Target, a VRR-NUC domain-containing protein: MLENKFKTGLVRELKERFPGCMVVHLDPNEIQGIPDLLVLYGTTWGALEGKKSATASHRPNQNYYVQQMDEMSFAAFIYPENKEEVLNELARSFEAHGETCPPRSK

Starting binder, a 124-residue nanobody: QVQLQESGGGLVQPGGSLRLSCAASGFRFGISDMSWVRQAPGEGREWVSDINWNGDLIFYADSVKGRFTIARDNVKNTLYLLMDSLKSDDTAVYYCARAFGLPGTADEDNYSHWGQGTQVTVSS

Computed backbone of the complex, before any changes:
């Protein structure tokens, strides 16, 4: 219940912070452990694996894909406690690839 | 490229103190969970401590609780381990590691990157 509310709010926040982005839900049945969300923004992208909390378990195949995808562009585990900092880092990754991100409301 | 560089190890008498540092570069340290893991001569790796990205959650192995303090400085991209009341059983190579979450174990699948280690020797 709480995790679903977090993920729904996260997708809305991504669209507000990165206007014109496409948020794609990746299918775990095709690649076990793939991050939940792929955010396409201009010519670049970032992947996010949602967790309930800072202490939620990290499965080895999730660890593998987050590491691999972060080496390609950006990937991170995201949960309510680190959300703001992760989204700030995602914005910095987009800006490093030549995209313009709106100022944060915070 | 990711780099984790430990320093501050050395020879110390029982009851003594040391401060280990780990300089990090090549990754987003400020959103990364970090760990200290040690390996005594002829033994497997032993988890020592975990700290989350902003330092709000900290865990210690029972063997070091009350004696060791993990800390981080996200401005300097540096992880610390303050070691007090050292015992001969603390003799080991100490590794800084970038963790997936807060593992509470030395199992390699929980870590993306490791430092080269710094030697801590506690002997009279």
């Amino acid at each position: 219940m709480l995790e679903n509310k977090f993920k729904t709010g996260l997708v809305r926040e991504l669209k507000e912070r990165f206007p014109g982005c496409m948020v794609v839900h990746l299918d775990p049945n095709e690649i076990q452990g793939i991050p939940d969300l792929l955010v396409l923004y201009g010519t670049t992208w970032g992947a996010l694996e949602g967790k309930k909390s800072a202490t939620a378990s990290h499965r080895p195949n999730q660890n593998y894909y987050v590491q691999q995808m972060d080496e390609m562009s950006f990937a991170a585990f995201i949960y309510p406690e680190n959300k703001e900092e992760v989204l700030n880092e995602l914005a910095r990754s987009f800006e490093a690839h030549g995209e313009t991100c709106p100022p944060r409301s915070k | 490229q990711v780099q984790l560089q430990e320093s501050g190890g050395g020879l110390v008498q029982p009851g003594g103190s040391l401060r280990l540092s780990c300089a990090a570069s090549g990754f987003r340290f400020g959103i990364s969970d970090m760990s200290w893991v040690r390996q005594a001569p002829g033994e497997g790796r032993e988890w020592v401590s975990d700290i989350n990205w902003n330092g709000d959650l900290i865990f210690y192995a029972d063997s070091v609780k009350g004696r060791f303090t993990i800390a981080r400085d996200n401005v300097k991209n540096t992880l610390y381990l303050l070691m007090d009341s050292l015992k001969s059983d603390d003799t080991a190579v100490y590794y800084c590691a970038r963790a997936f979450g807060l593992p509470g174990t030395a199992d390699e699948d929980n870590y993306s990157h490791w430092g080269q280690g710094t030697q801590v020797t506690v002997s009279s």

The target site spans helices (including N63, Q67, D70, E85, V86 and E89), strand residues such as F74, and loops bearing H58, Y79 and N82. The nanobody meets it with R28 and I31 in CDR1, W53 in CDR2, and R98, F100, D109 and S112 in CDR3. Numbering is sequential along each chain, not by an antibody scheme.

Every structure and effect on binding here is computed, not measured. Each design is compared with its parent, the best design so far.

## Design 1

Binder G30 only grazes target E85. Would one anticipate the G30->R variant to bind less well than the parent?

Prediction: No, one would anticipate better binding, and the change is kept. R30 lies against target E85 and E89 and forms salt bridges with them, despite the like charge of target R92 nearby. A side chain that reaches this helix probably supplies contact that glycine cannot.

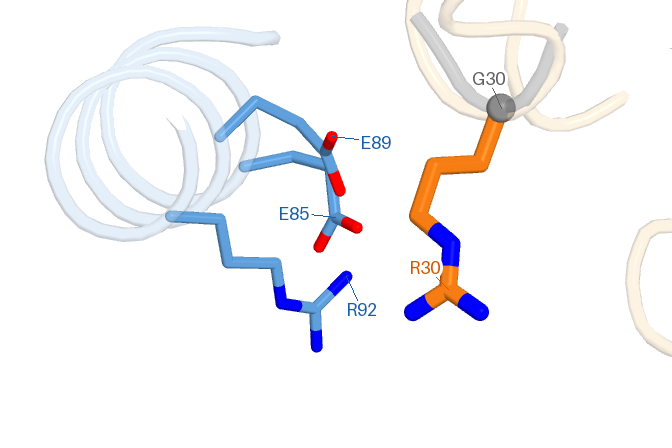
G30->R beside target E85, E89 and R92, with the old side chain gray, the new one orange and target residues blue. Here and below, any dashes link polar atoms that lie close in one sampled model; the description keeps to bonds found in a majority of the models.

## Design 2

Binder W53 rests on target N82 and E85, while binder I58 makes no lasting contact. What is the expected outcome of W53->H/I58->T?

Prediction: Probably improved binding, so both changes carry forward. H53 keeps those contacts and T58 stays off the target, while binder R30 stops packing against target E85. A smaller, more polar ring may suit this polar patch, but neither change can be credited alone.

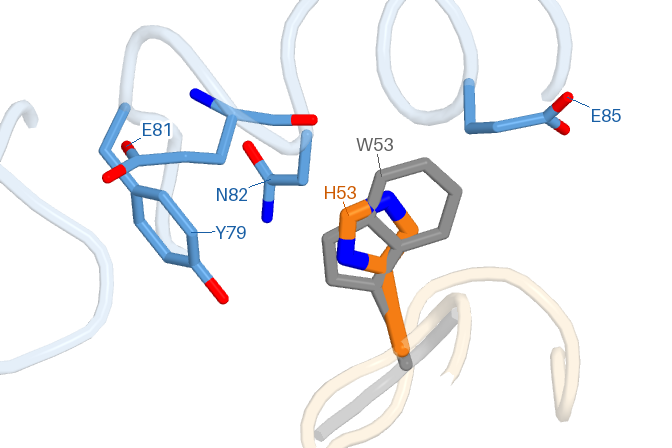
W53->H with target Y79, E81, N82 and E85.

## Design 3

Binder N110 just brushes target N63. How does N110->S affect affinity?

Prediction: No discernible effect is computed, and the parent stays. Serine makes the same marginal contact, so shortening the side chain seems to cost little.

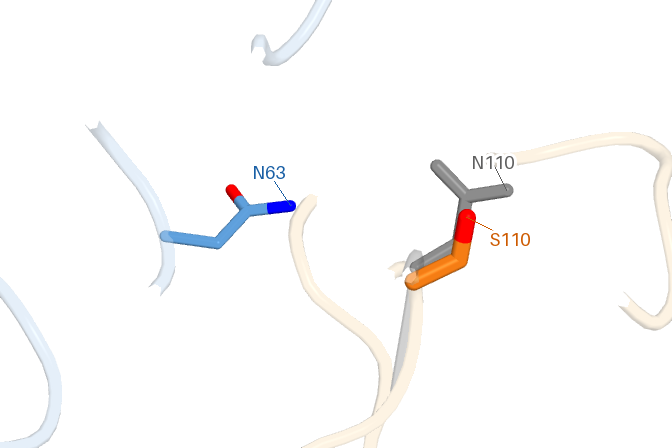
N110->S beside target N63.

## Design 4

Binder D33 hydrogen-bonds to target Y79. In short, what is the expected effect of D33->P?

Prediction: It is expected to enhance binding, and is kept. P33 scarcely reaches Y79, but binder F100 gains a backbone hydrogen bond to target H58. Proline may favorably constrain the binding loops, outweighing the lost bond.

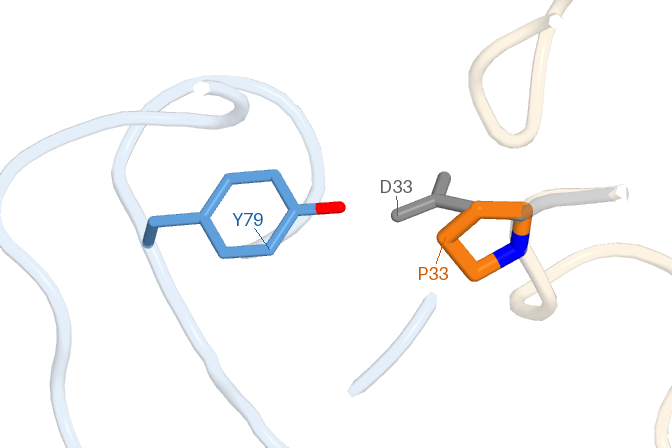
D33->P beside target Y79.

## Design 5

Binder G101 lightly touches target H58. Would one anticipate weaker binding from G101->Y?

Prediction: Yes, weaker binding is anticipated, and the parent stays. Y101 lies against target A56, S57 and H58, and binder L102 meets target T55. However, binder R98 loses its salt bridge to target D70, and binder F100 its backbone bond to H58. Accommodating the ring probably shifts CDR3 at their expense.

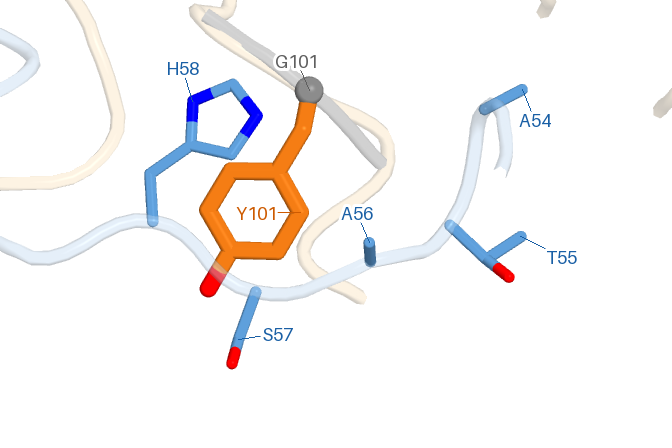
G101->Y with target residues A54 through H58.

## Design 6

Binder R30 contacts target E89 through packing and a salt bridge, and binder I31 nestles against target E85, V86 and E89. What outcome is expected from R30->N/I31->H?

Prediction: Probably greatly diminished binding, so the pair is dropped. No reliable bound arrangement emerges, leaving no contacts to interpret. Either change could be responsible on this evidence alone.

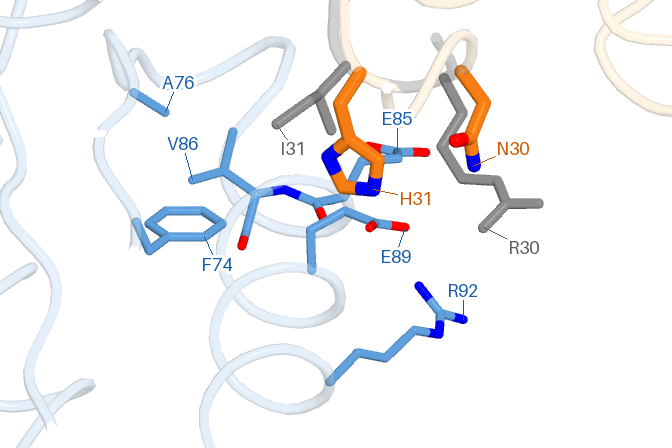
R30->N/I31->H overlaid on the parent's pose, near target E85, V86, E89 and R92.

## Design 7

Binder I31 sits against target E85, V86 and E89, and binder L102 against target A54. How does I31->F/L102->H affect affinity?

Prediction: Modelled affinity falls sharply, and the parent stays. The binder cannot be placed with confidence. Phenylalanine may crowd the helix, or histidine may replace leucine's nonpolar contact poorly; their effects are not separated.

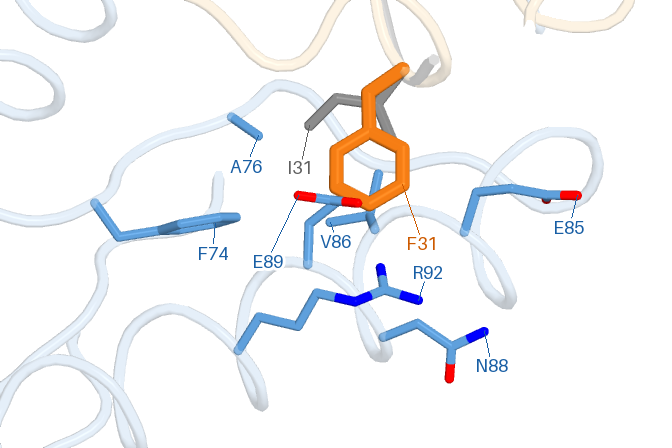
I31->F overlaid on the parent's pose, near target F74, E85, V86 and E89.

## Design 8

Binder I31 touches target E85, V86 and E89. Briefly, what is the expected effect of I31->H alone?

Prediction: It is expected to diminish binding greatly, and is discarded. This change suffices to leave the pose uncertain, even with binder R30 intact. The surface around V86 probably prefers a compact aliphatic side chain to a ring.

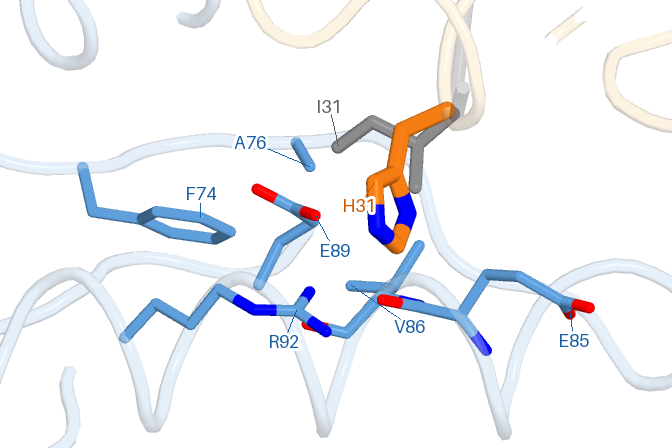
I31->H overlaid on the parent's pose, near target F74, A76, V86 and E89.

## Design 9

Binder L102 leans on target A54. Would one anticipate the L102->K variant to bind less well?

Prediction: Yes, much weaker binding is anticipated, so leucine remains. No dependable pose is found. A likely reason is the cost of putting a charge into a nonpolar contact.

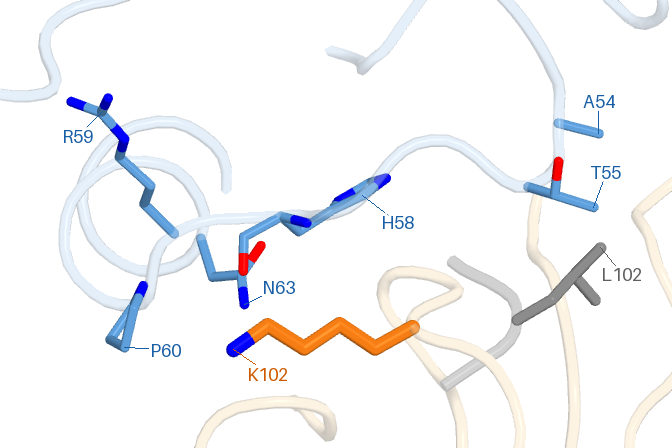
L102->K overlaid on the parent's pose, near target A54, T55, H58 and R59.

## Design 10

Binder R28 forms a salt bridge with target D70 and lies against target F74. What is the expected outcome of R28->I?

Prediction: Probably diminished binding, and the parent stays. I28 touches target F74 and E89 but cannot pair with D70, and binder R30 stops packing against E89. Nonpolar contact apparently does not repay the lost salt bridge.

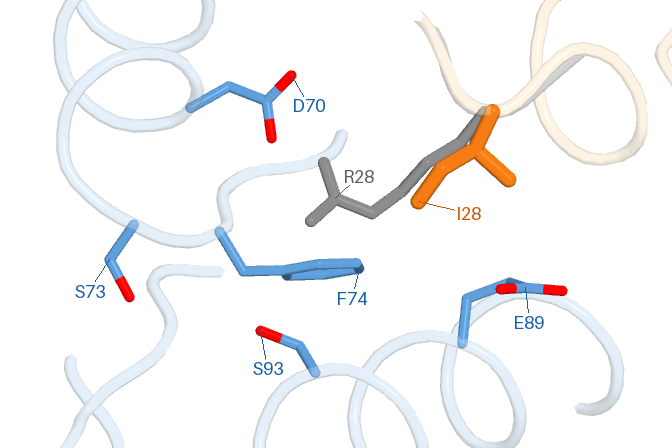
R28->I with target D70, F74 and E89.

## Design 11

Binder D109 rests on target P60 and makes a backbone hydrogen bond to target N63. What does D109->N do to affinity?

Prediction: Computed affinity is about the same, so aspartate remains. N109 loses the P60 contact but keeps the backbone bond, suggesting that the negative charge matters little.

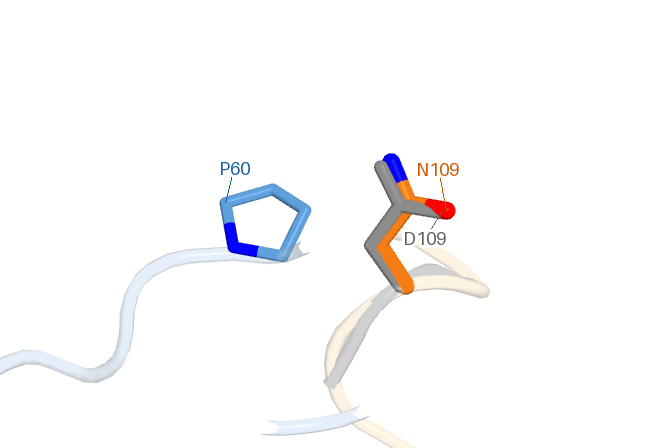
D109->N beside target P60.

## Design 12

Binder H53 hydrogen-bonds to the backbone of target E81 and contacts target N82 and E85. What should H53->K do?

Prediction: It is expected to diminish binding severely, and is dropped. The complex has no convincing pose. Although acidic neighbors might seem to invite lysine, a ring's shape may matter more here than complementary charge.

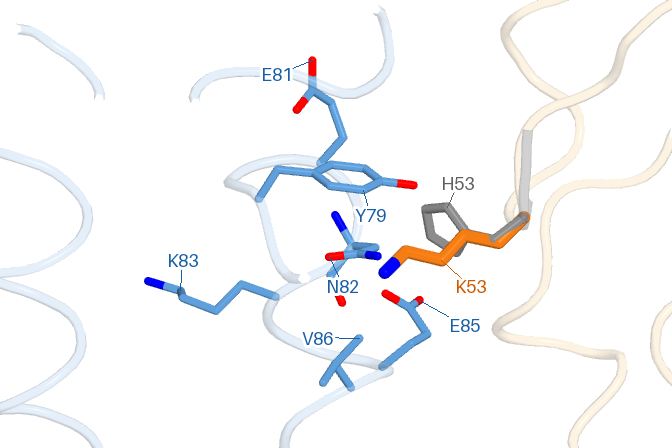
H53->K overlaid on the parent's pose, near target Y79, E81, N82 and E85.

## Design 13

Binder R30 pairs with target E89, close to target R92, while binder H53 engages target E81, N82 and E85. Would one anticipate weaker binding from R30->G/H53->F?

Prediction: No, comparable binding is anticipated, and the parent stays. G30 gives up the salt bridge and only skims E85. F53 lies against E81 and N82 without histidine's hydrogen bond, while binder N52 gains one to target Y79. Gains and losses may cancel, though their individual sizes are unknown.

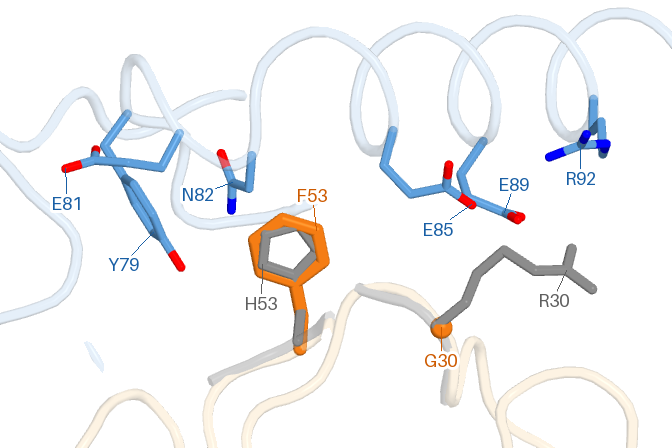
R30->G/H53->F with target Y79, E81, N82, E85 and E89.

## Design 14

Binder F100 packs against target N63, Q67 and F77, and binder D109 against target P60; their backbones bond to target H58 and N63, respectively. What outcome is expected from F100->L/D109->P?

Prediction: Probably much weaker binding, so neither change is kept. The backbone bonds survive, but packing against Q67, F77 and P60 disappears. Losing the broad aromatic ring is a plausible cause, though proline may also strain the loop.

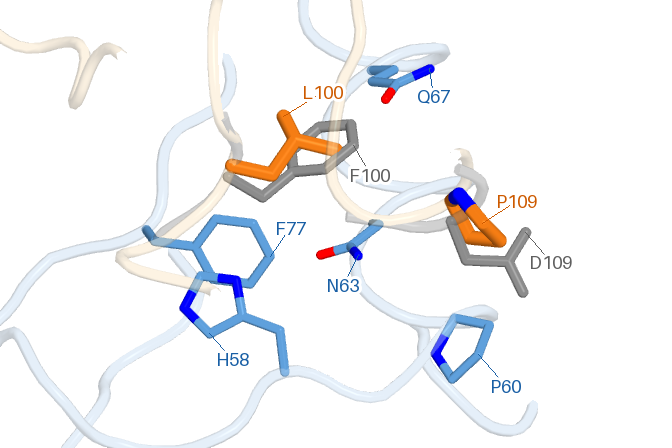
F100->L/D109->P with target H58, P60, N63, Q67 and F77.

## Design 15

Binder N110 has only a glancing contact with target N63. How does N110->Q affect affinity?

Prediction: Modelled affinity increases, and the change is kept. Q110 hydrogen-bonds to the backbone of target H58. Its extra methylene probably provides reach that asparagine and serine lack.

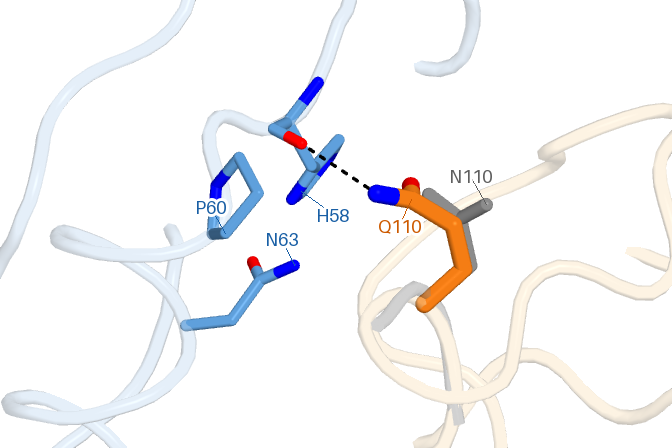
N110->Q with target H58, P60 and N63.

## Design 16

In this parent, binder R30 forms a salt bridge with target E85, near the like charge of target R92. In short, what is the expected effect of R30->I?

Prediction: It is expected to have no clear effect on binding, so arginine remains. I30 rests against target E89 instead. Packing and relief from repulsion may offset the lost salt bridge.

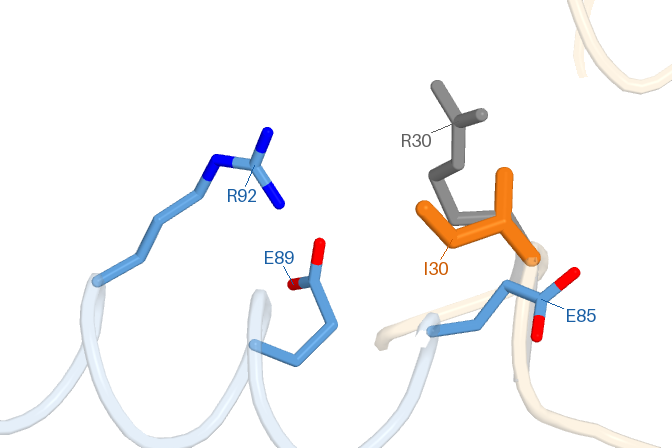
R30->I with target E85, E89 and R92.

## The resulting binder

The best design overall is design 15: QVQLQESGGGLVQPGGSLRLSCAASGFRFRISPMSWVRQAPGEGREWVSDINHNGDLTFYADSVKGRFTIARDNVKNTLYLLMDSLKSDDTAVYYCARAFGLPGTADEDQYSHWGQGTQVTVSS

It carries G30->R/D33->P/W53->H/I58->T/N110->Q and is predicted to bind far better than the starting nanobody, with moderate confidence in the modelled interface.

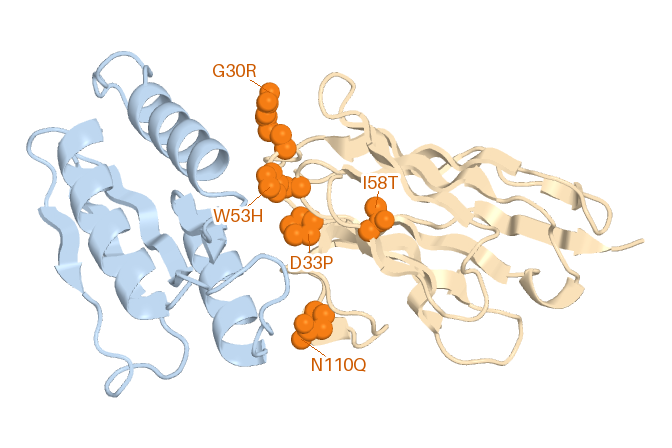
The final complex, with the target pale blue, the binder pale orange and side chains that differ from the start as orange spheres.

The predictions favor a binder that pairs R28 and R98 with target D70 and preserves its nonpolar contacts: I31 against the helix around target V86, L102 against target A54, and probably an aromatic F100 across target N63, Q67 and F77. They also favor proline at binder position 33, a ring such as histidine at 53, and glutamine at 110 to reach the backbone of target H58. Binder position 30 accepts arginine or isoleucine, and 109 accepts aspartate or asparagine.

The changes to avoid in the binder, by these predictions, are rings at 31, lysine at 53 or 102, a bulky replacement such as tyrosine for G101, and loss of the salt bridges to target D70.